User: What surface does this 71-residue minibinder cover on its target, a DUF427 domain-containing protein from Petrotogaceae?

Target: MKKENVKDYPLPPKVEKVNKEVRIIFNEVEIARSSDAIRILQKNLLPVYYISKKDIKMQYLKKTERHTTCEYKGVADYFNIEVNGKTAENAAFYYPNPKKGFEGIENYISFYPAKMDACYVGNEKVDSKIGLFTGEWATSEVEIPERLKR

Starting binder: NIDEIAEFVEDFLDEKGYELTYEELVNELAKLIKEEFGIEVDLDEAIEDVESLSELKVRILDVFEEIVENQ

Predicted starting complex, target first:
Amino acid sequence: MKKENVKDYPLPPKVEKVNKEVRIIFNEVEIARSSDAIRILQKNLLPVYYISKKDIKMQYLKKTERHTTCEYKGVADYFNIEVNGKTAENAAFYYPNPKKGFEGIENYISFYPAKMDACYVGNEKVDSKIGLFTGEWATSEVEIPERLKR
Amino acid sequence: NIDEIAEFVEDFLDEKGYELTYEELVNELAKLIKEEFGIEVDLDEAIEDVESLSELKVRILDVFEEIVENQ
């Protein structure tokens, strides 16, 4: 089985449609289920998956004051995820005003797999013990970079 | 608290990332992390052949993730 190698991903990053269903589970609730997901490929990084807002139970997402800046995508805003009294802090993010070339991600939200109970790409559960703070999604389709092998 | 360290790193890079060279960034960050959290860290390998600021951020966060996992 041939795996993707992150060294072959482009810079600037590429937005790519995902042909598999993506699901997010937190505190026993499926907070997102989408066949319209995208992923962003950037050289030397594992992919980051984004889900269309239309496929997310947005009542569970509470905007915070947290911001970060990407030199390619612009400024990300963050959400807490609150389900039935349990909270994952700053566990999701999106780009409300993406920079030129990334206009198509405006209505898409990404989740930190390490802060969810499960994330699935198709039938595969993302390995959430990889990329704890980076929002990178580890699946069997991609060779794990050396910096993440422990 | 590791989430606190990650937020500190991201805040520093958002503020200084376009003002300093990569070498200056990791040297200043290592100093601030020691002052704020009492952790001595060597970030020199994070800048080796790095191709973007967002890649540098990821490499730095991976260093702290590894430190947490080894405690």

Model: It covers mostly loops. The target offers a hydrophobic patch around Leu132 and Phe133, a polar stretch including Gln42 and Glu71, and positive charges at Arg66, Arg147 and Arg150. The binder meets these with its first and third helices and the loop before the third. All structures and binding effects here are computed, and none has been tested experimentally.

User: In the binder's first helix, Glu7 forms a salt bridge with target Arg66, and Asp14 touches target Thr68 and hydrogen-bonds to Thr69's backbone. Is tyrosine in place of Glu7, with glycine in place of Asp14, expected to enhance or reduce affinity?

Model: It is expected to enhance it, and both swaps carry forward. Tyr7 lies against target Arg66 and hydrogen-bonds to Asn90, while Gly14 makes no lasting contact. This design alone cannot divide the credit.

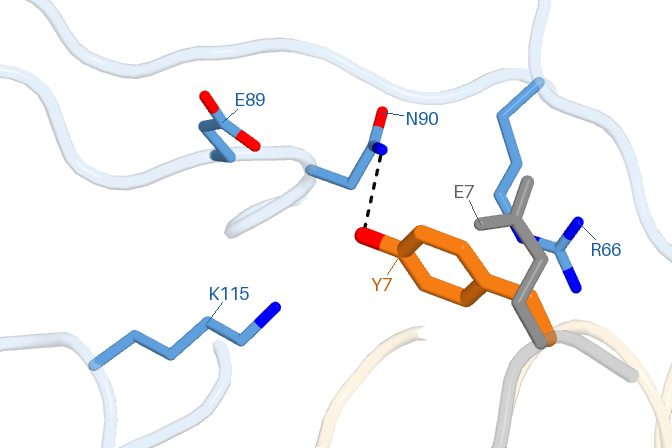
Tyrosine (orange) in place of Glu7 (gray), with target Arg66 and Asn90 in blue. Here and below, any dashes link polar atoms that lie close in one sampled model; the text goes by what most predictions agree on, which may be fewer bonds.

User: Glu69, in the binder's third helix, pairs with target Arg150. Is leucine in its place deleterious to binding?

Model: No, it is predicted to be advantageous, and it joins the best design so far. Leu69 rests on target Leu132, probably extending the hydrophobic contact.

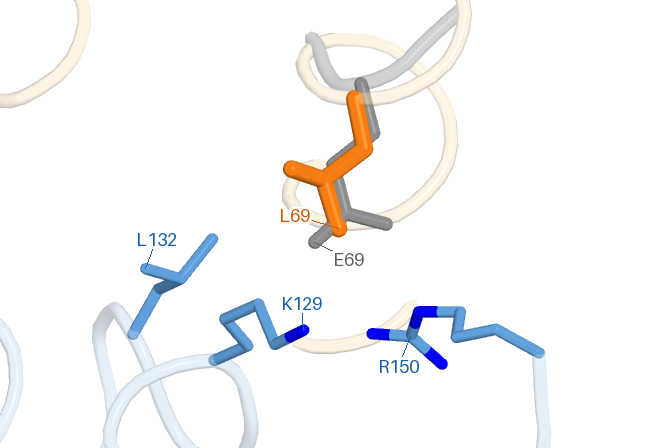
Leucine in place of Glu69, with target Leu132 and Arg150.

User: Would arginine in place of that Leu69 hurt the binder's grip?

Model: Yes, it would greatly weaken predicted binding. Arg69 gives up target Leu132 and only grazes Arg150, whose like charge may repel it.

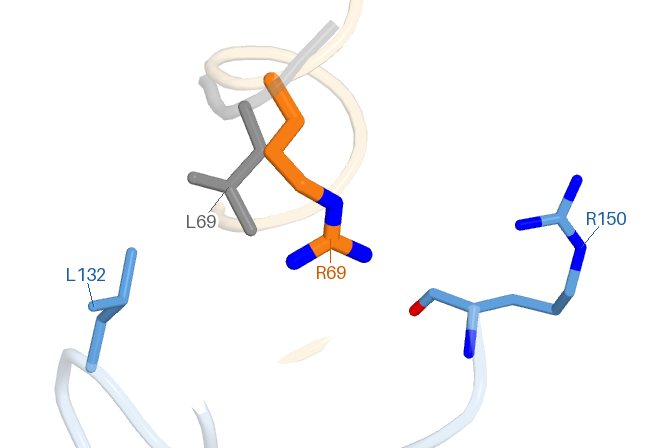
Arginine in place of Leu69, with target Leu132 and Arg150.

User: Does restoring glutamate in place of Tyr7, which touches target Arg66 and Asn90, strengthen the hold?

Model: No, modelled binding gets much weaker. Glu7 touches target Arg66 without a salt bridge and misses Asn90. This swap isolates the tyrosine's value, which likely comes from its ring and hydrogen bond.

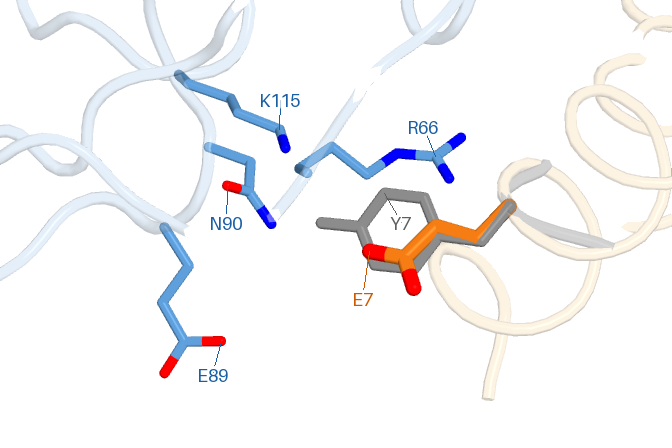
Glutamate in place of Tyr7, with target Arg66 and Asn90.

User: In the third helix, Leu53 bonds through its backbone to target Glu71, and Glu66 brushes target Arg150. Should asparagine in place of Leu53, plus aspartate in place of Glu66, raise or lower affinity?

Model: They are expected to lower it. Asn53 keeps the backbone bond and Asp66 gains a salt bridge to target Arg150, so the contacts do not explain the loss.

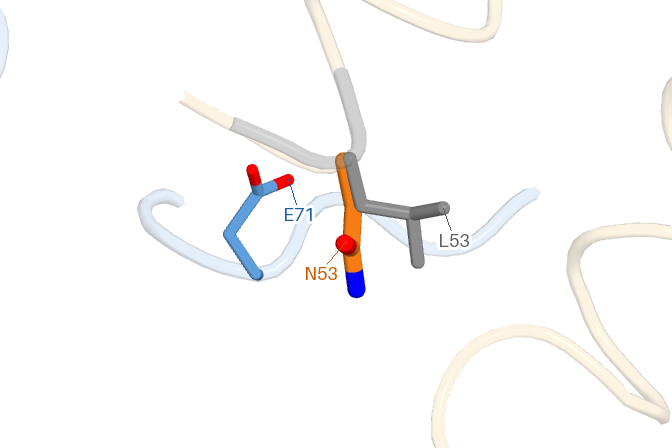
Asparagine in place of Leu53, with target Glu71.

User: Binder loop residue Glu51 pairs with target Lys43, and Tyr7 bonds to target Asn90. Is tryptophan in place of both Glu51 and Tyr7 deleterious?

Model: Yes, severely so in the predictions. Trp7 touches more of the target, adding Thr68 and Tyr78, but loses the hydrogen bond. Trp51 meets target Lys43 without pairing charges, and salt bridges from binder Asp3 to target Lys115 and binder Glu10 to target Arg66 disappear. Bulk seems a poor substitute for these polar links.

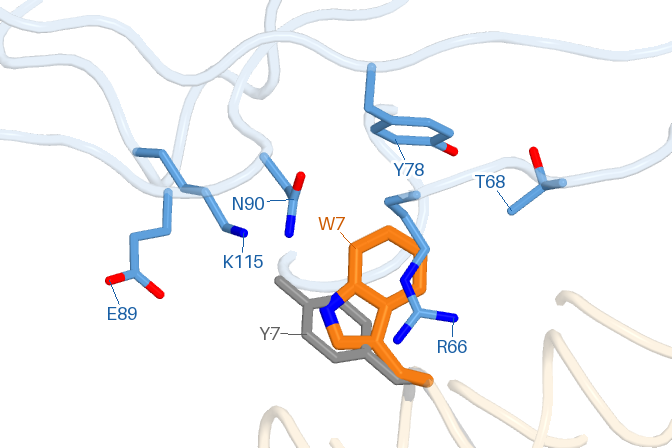
Tryptophan in place of Tyr7, with target Arg66, Thr68, Tyr78 and Asn90.

User: Val58, in the third helix, sits against target Leu45, Thr134 and Arg147. Would glutamate in its place hurt the grip?

Model: Yes, predicted binding would fall sharply. The binder cannot be placed reliably, so its new contacts are unknown. Burying a charge beside target Leu45 is a plausible cause.

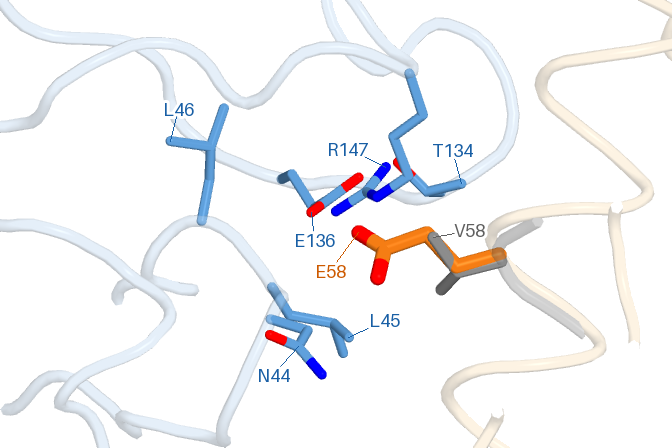
Glutamate in place of Val58, overlaid on the earlier design's pose, with target Leu45, Thr134 and Arg147.

User: Ser54, early in that helix, hydrogen-bonds to target Gln42 and Glu71. Does threonine in its place strengthen the hold?

Model: No, computed binding gets far weaker. Thr54 still bonds to target Glu71 but merely touches Gln42. Its extra methyl group may spoil the bonding geometry.

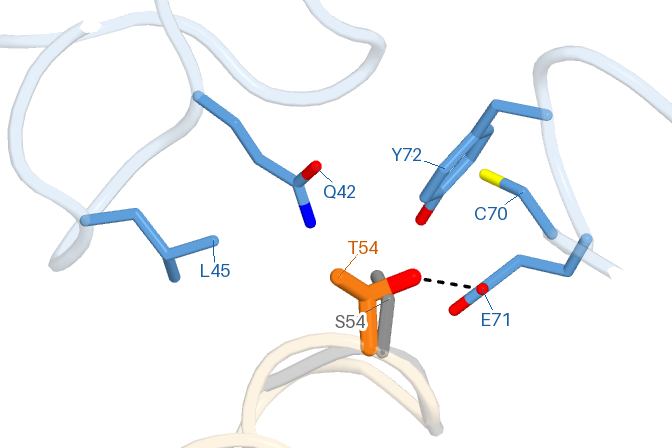
Threonine in place of Ser54, with target Gln42 and Glu71.

User: Glu10, in the first helix, pairs with target Arg66 and touches Thr68, while binder Leu69 covers target Leu132. Is arginine in place of Glu10, with lysine in place of Leu69, affinity-enhancing or affinity-reducing?

Model: It is expected to be strongly reducing. Arg10 bonds to target Phe133's backbone but loses the salt bridge, and Lys69 leaves target Leu132. Binder Ser54 and Glu65 also lose their respective links to target Gln42 and Arg150. Either new positive charge could be responsible, since each sits near a target arginine.

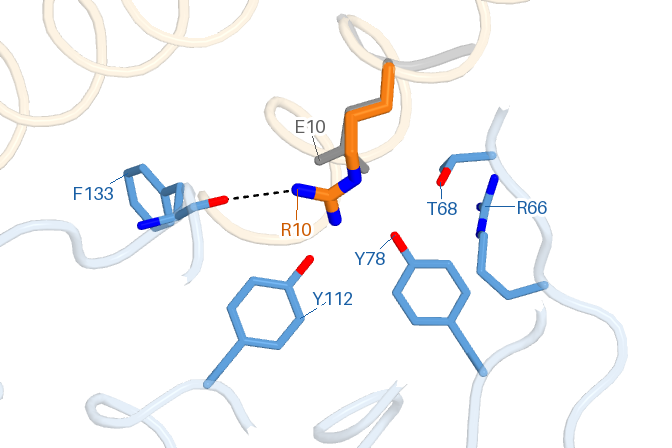
Arginine in place of Glu10, with target Arg66, Thr68 and Phe133.

User: Is tryptophan in place of Ser54, the partner of target Gln42 and Glu71, deleterious?

Model: Yes, it is predicted to be highly deleterious. The ring presses against target Gln42, Leu45 and Cys70, but only the backbone bond to Glu71 survives. The added contact apparently cannot replace serine's hydroxyl.

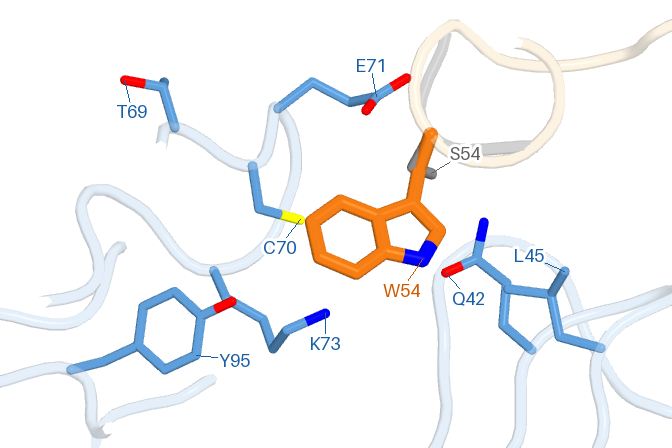
Tryptophan in place of Ser54, with target Gln42, Leu45, Cys70 and Glu71.

User: Glu65, in the third helix, touches target Gly131, bonds to the backbone of Leu132 and Phe133, and pairs with Arg150. Would tryptophan in place of Glu65 hurt the grip, combined with glutamate in place of Tyr7, target Asn90's partner?

Model: Yes, it would weaken modelled binding greatly. Trp65 lies on target Leu132 and Phe133 without those polar bonds, and Glu7 misses target Asn90. Glu7 alone already does heavy damage, so the tryptophan's share is unclear.

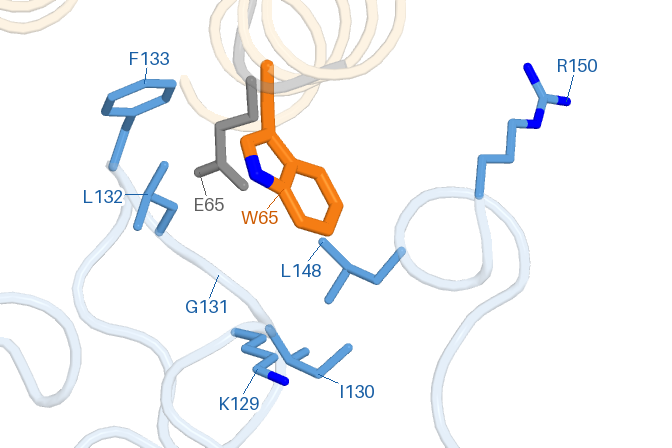
Tryptophan in place of Glu65, with target Leu132, Phe133 and Arg150.

User: In the first helix, Ile2 touches target Phe133, and Glu10 pairs with target Arg66. Does glutamine in place of Ile2, with proline in place of Glu10, strengthen the hold?

Model: No, predicted binding gets much weaker. Gln2 still touches target Phe133, but Pro10 scarcely reaches target Arg66 or Thr68. Proline removes the salt bridge and may distort the helix, though neither swap is isolated.

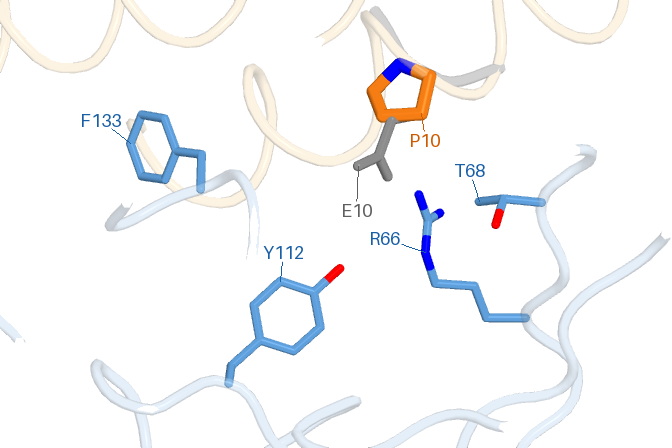
Proline in place of Glu10, with target Arg66 and Thr68.

User: In the third helix, Leu61 rests on target Phe133 and Thr134, and Leu53's backbone bonds to target Glu71. Should alanine in place of Leu53, with glutamate in place of Leu61, enhance or reduce affinity?

Model: A large reduction is expected. Ala53 keeps the backbone bond, while Glu61 retains only target Phe133. A charge against that ring is probably costly, but the alanine may contribute too.

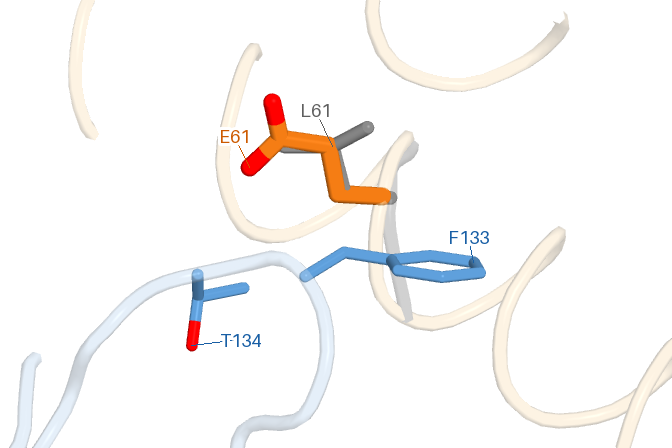
Glutamate in place of Leu61, with target Phe133 and Thr134.

User: Is aspartate in place of Glu65, which links the target's Leu132 loop and Arg150, deleterious?

Model: Yes, it is computed to be deleterious. Asp65 keeps the bond to target Leu132's backbone but loses the Phe133 bond and the Arg150 salt bridge. The charge is unchanged, so reach seems to matter.

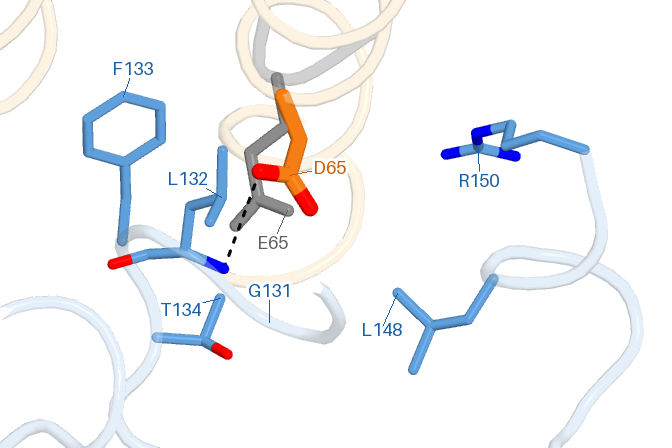
Aspartate in place of Glu65, with target Leu132, Phe133 and Arg150.

User: Would tyrosine in place of Ser54, which bonds to target Gln42 and Glu71, hurt the grip?

Model: Yes, it would weaken predicted binding. Tyr54 touches target Leu45 and Cys70 and keeps only the backbone bond to Glu71. Like threonine and tryptophan, it loses the hydrogen bond to target Gln42, suggesting a shared cause.

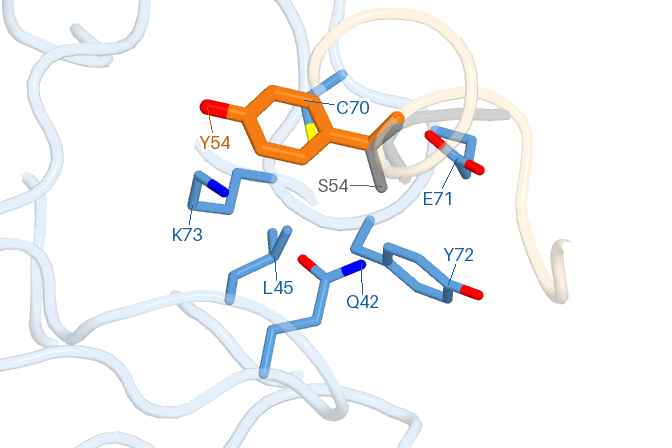
Tyrosine in place of Ser54, with target Gln42, Leu45, Cys70 and Glu71.

User: Asp11, in the first helix, pairs with target Arg66. Asp62, in the third, pairs with target Arg147 near the like-charged Glu136. Does serine in place of Asp11, with glutamate in place of Asp62, strengthen the hold?

Model: No, modelled binding stays roughly where it was, and neither swap is kept. Glu62 retains both charged neighbours and adds target Leu148, while Ser11 makes no stable contact. Binder Glu10 loses its salt bridge, and Tyr7 shifts from target Asn90 to His67 and Thr68. Gains and losses may cancel.

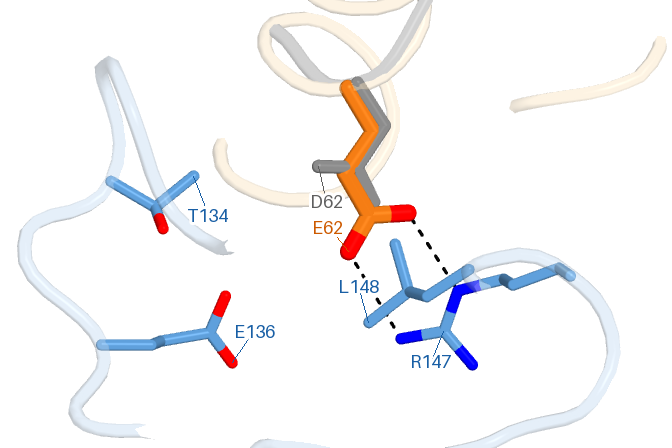
Glutamate in place of Asp62, with target Glu136, Arg147 and Leu148.

User: Leu20, in a binder loop, has no lasting contact with the target. Is tyrosine in its place expected to enhance or reduce affinity?

Model: It is expected to enhance it, making this the best design so far. Tyr20 does not engage the target either. Binder Glu65 gains a bond to target Gly131's backbone, but the contacts offer no direct explanation.

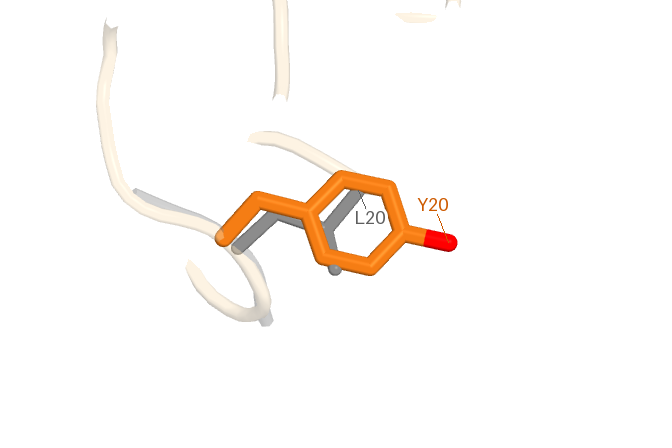
Tyrosine in place of Leu20, with no target residue near enough to draw.

User: Binder loop residue Ser52 hydrogen-bonds to target Gln42 and touches Tyr72. Is threonine in its place deleterious?

Model: Yes, it is predicted to be deleterious, so serine stays. Thr52 touches target Leu11 and Tyr72 but loses the Gln42 bond, which probably outweighs the added contact.

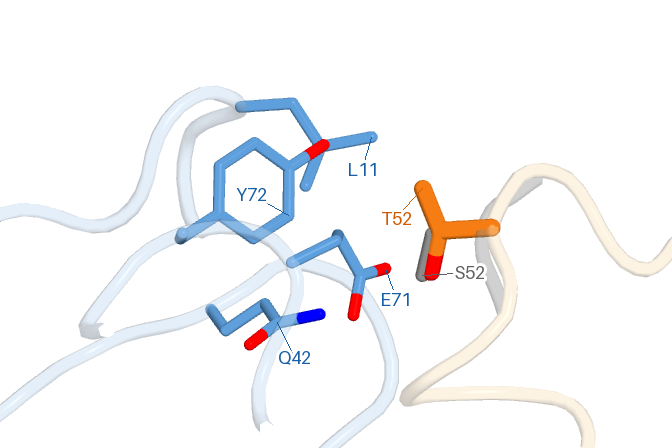
Threonine in place of Ser52, with target Leu11, Gln42 and Tyr72.

User: Which design is best overall?

Model: It has tyrosine in place of both Glu7 and Leu20, glycine in place of Asp14, and leucine in place of Glu69. It is predicted to bind far better than the start, with a confidently modelled interface.

Final binder: NIDEIAYFVEDFLGEKGYEYTYEELVNELAKLIKEEFGIEVDLDEAIEDVESLSELKVRILDVFEEIVLNQ

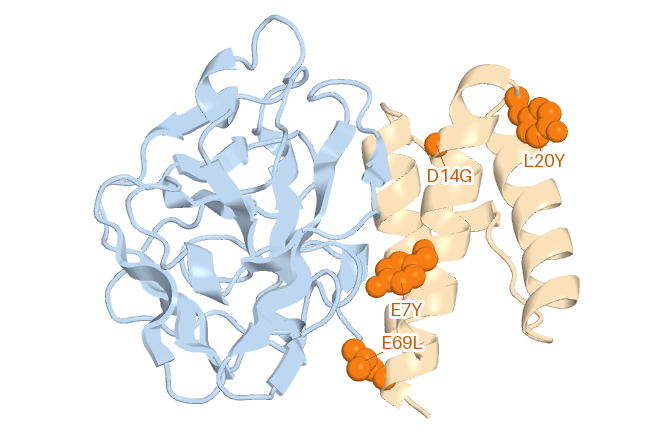
The final complex, with the target pale blue, the binder pale orange and the changed side chains as orange spheres.

User: What does this target want from a binder?

Model: The predictions favor hydrophobic side chains at binder positions 58, 61 and 69, covering target Leu45, Leu132, Phe133 and Thr134. They favor serines at 52 and 54 for bonding to target Gln42, tyrosine at 7 against target Arg66 and Asn90, and glutamate's reach at 65 for the backbone around target Leu132. Acidic residues at 10, 51 and 62 complement target Arg66, Lys43 and Arg147, though no swap isolates their value. Tyrosine at 20 appears to help indirectly.

They disfavor charges on the hydrophobic positions, larger residues in place of either serine, and probably proline within the first helix. Trading a hydrogen bond or salt bridge for tryptophan's bulk is also expected to weaken binding.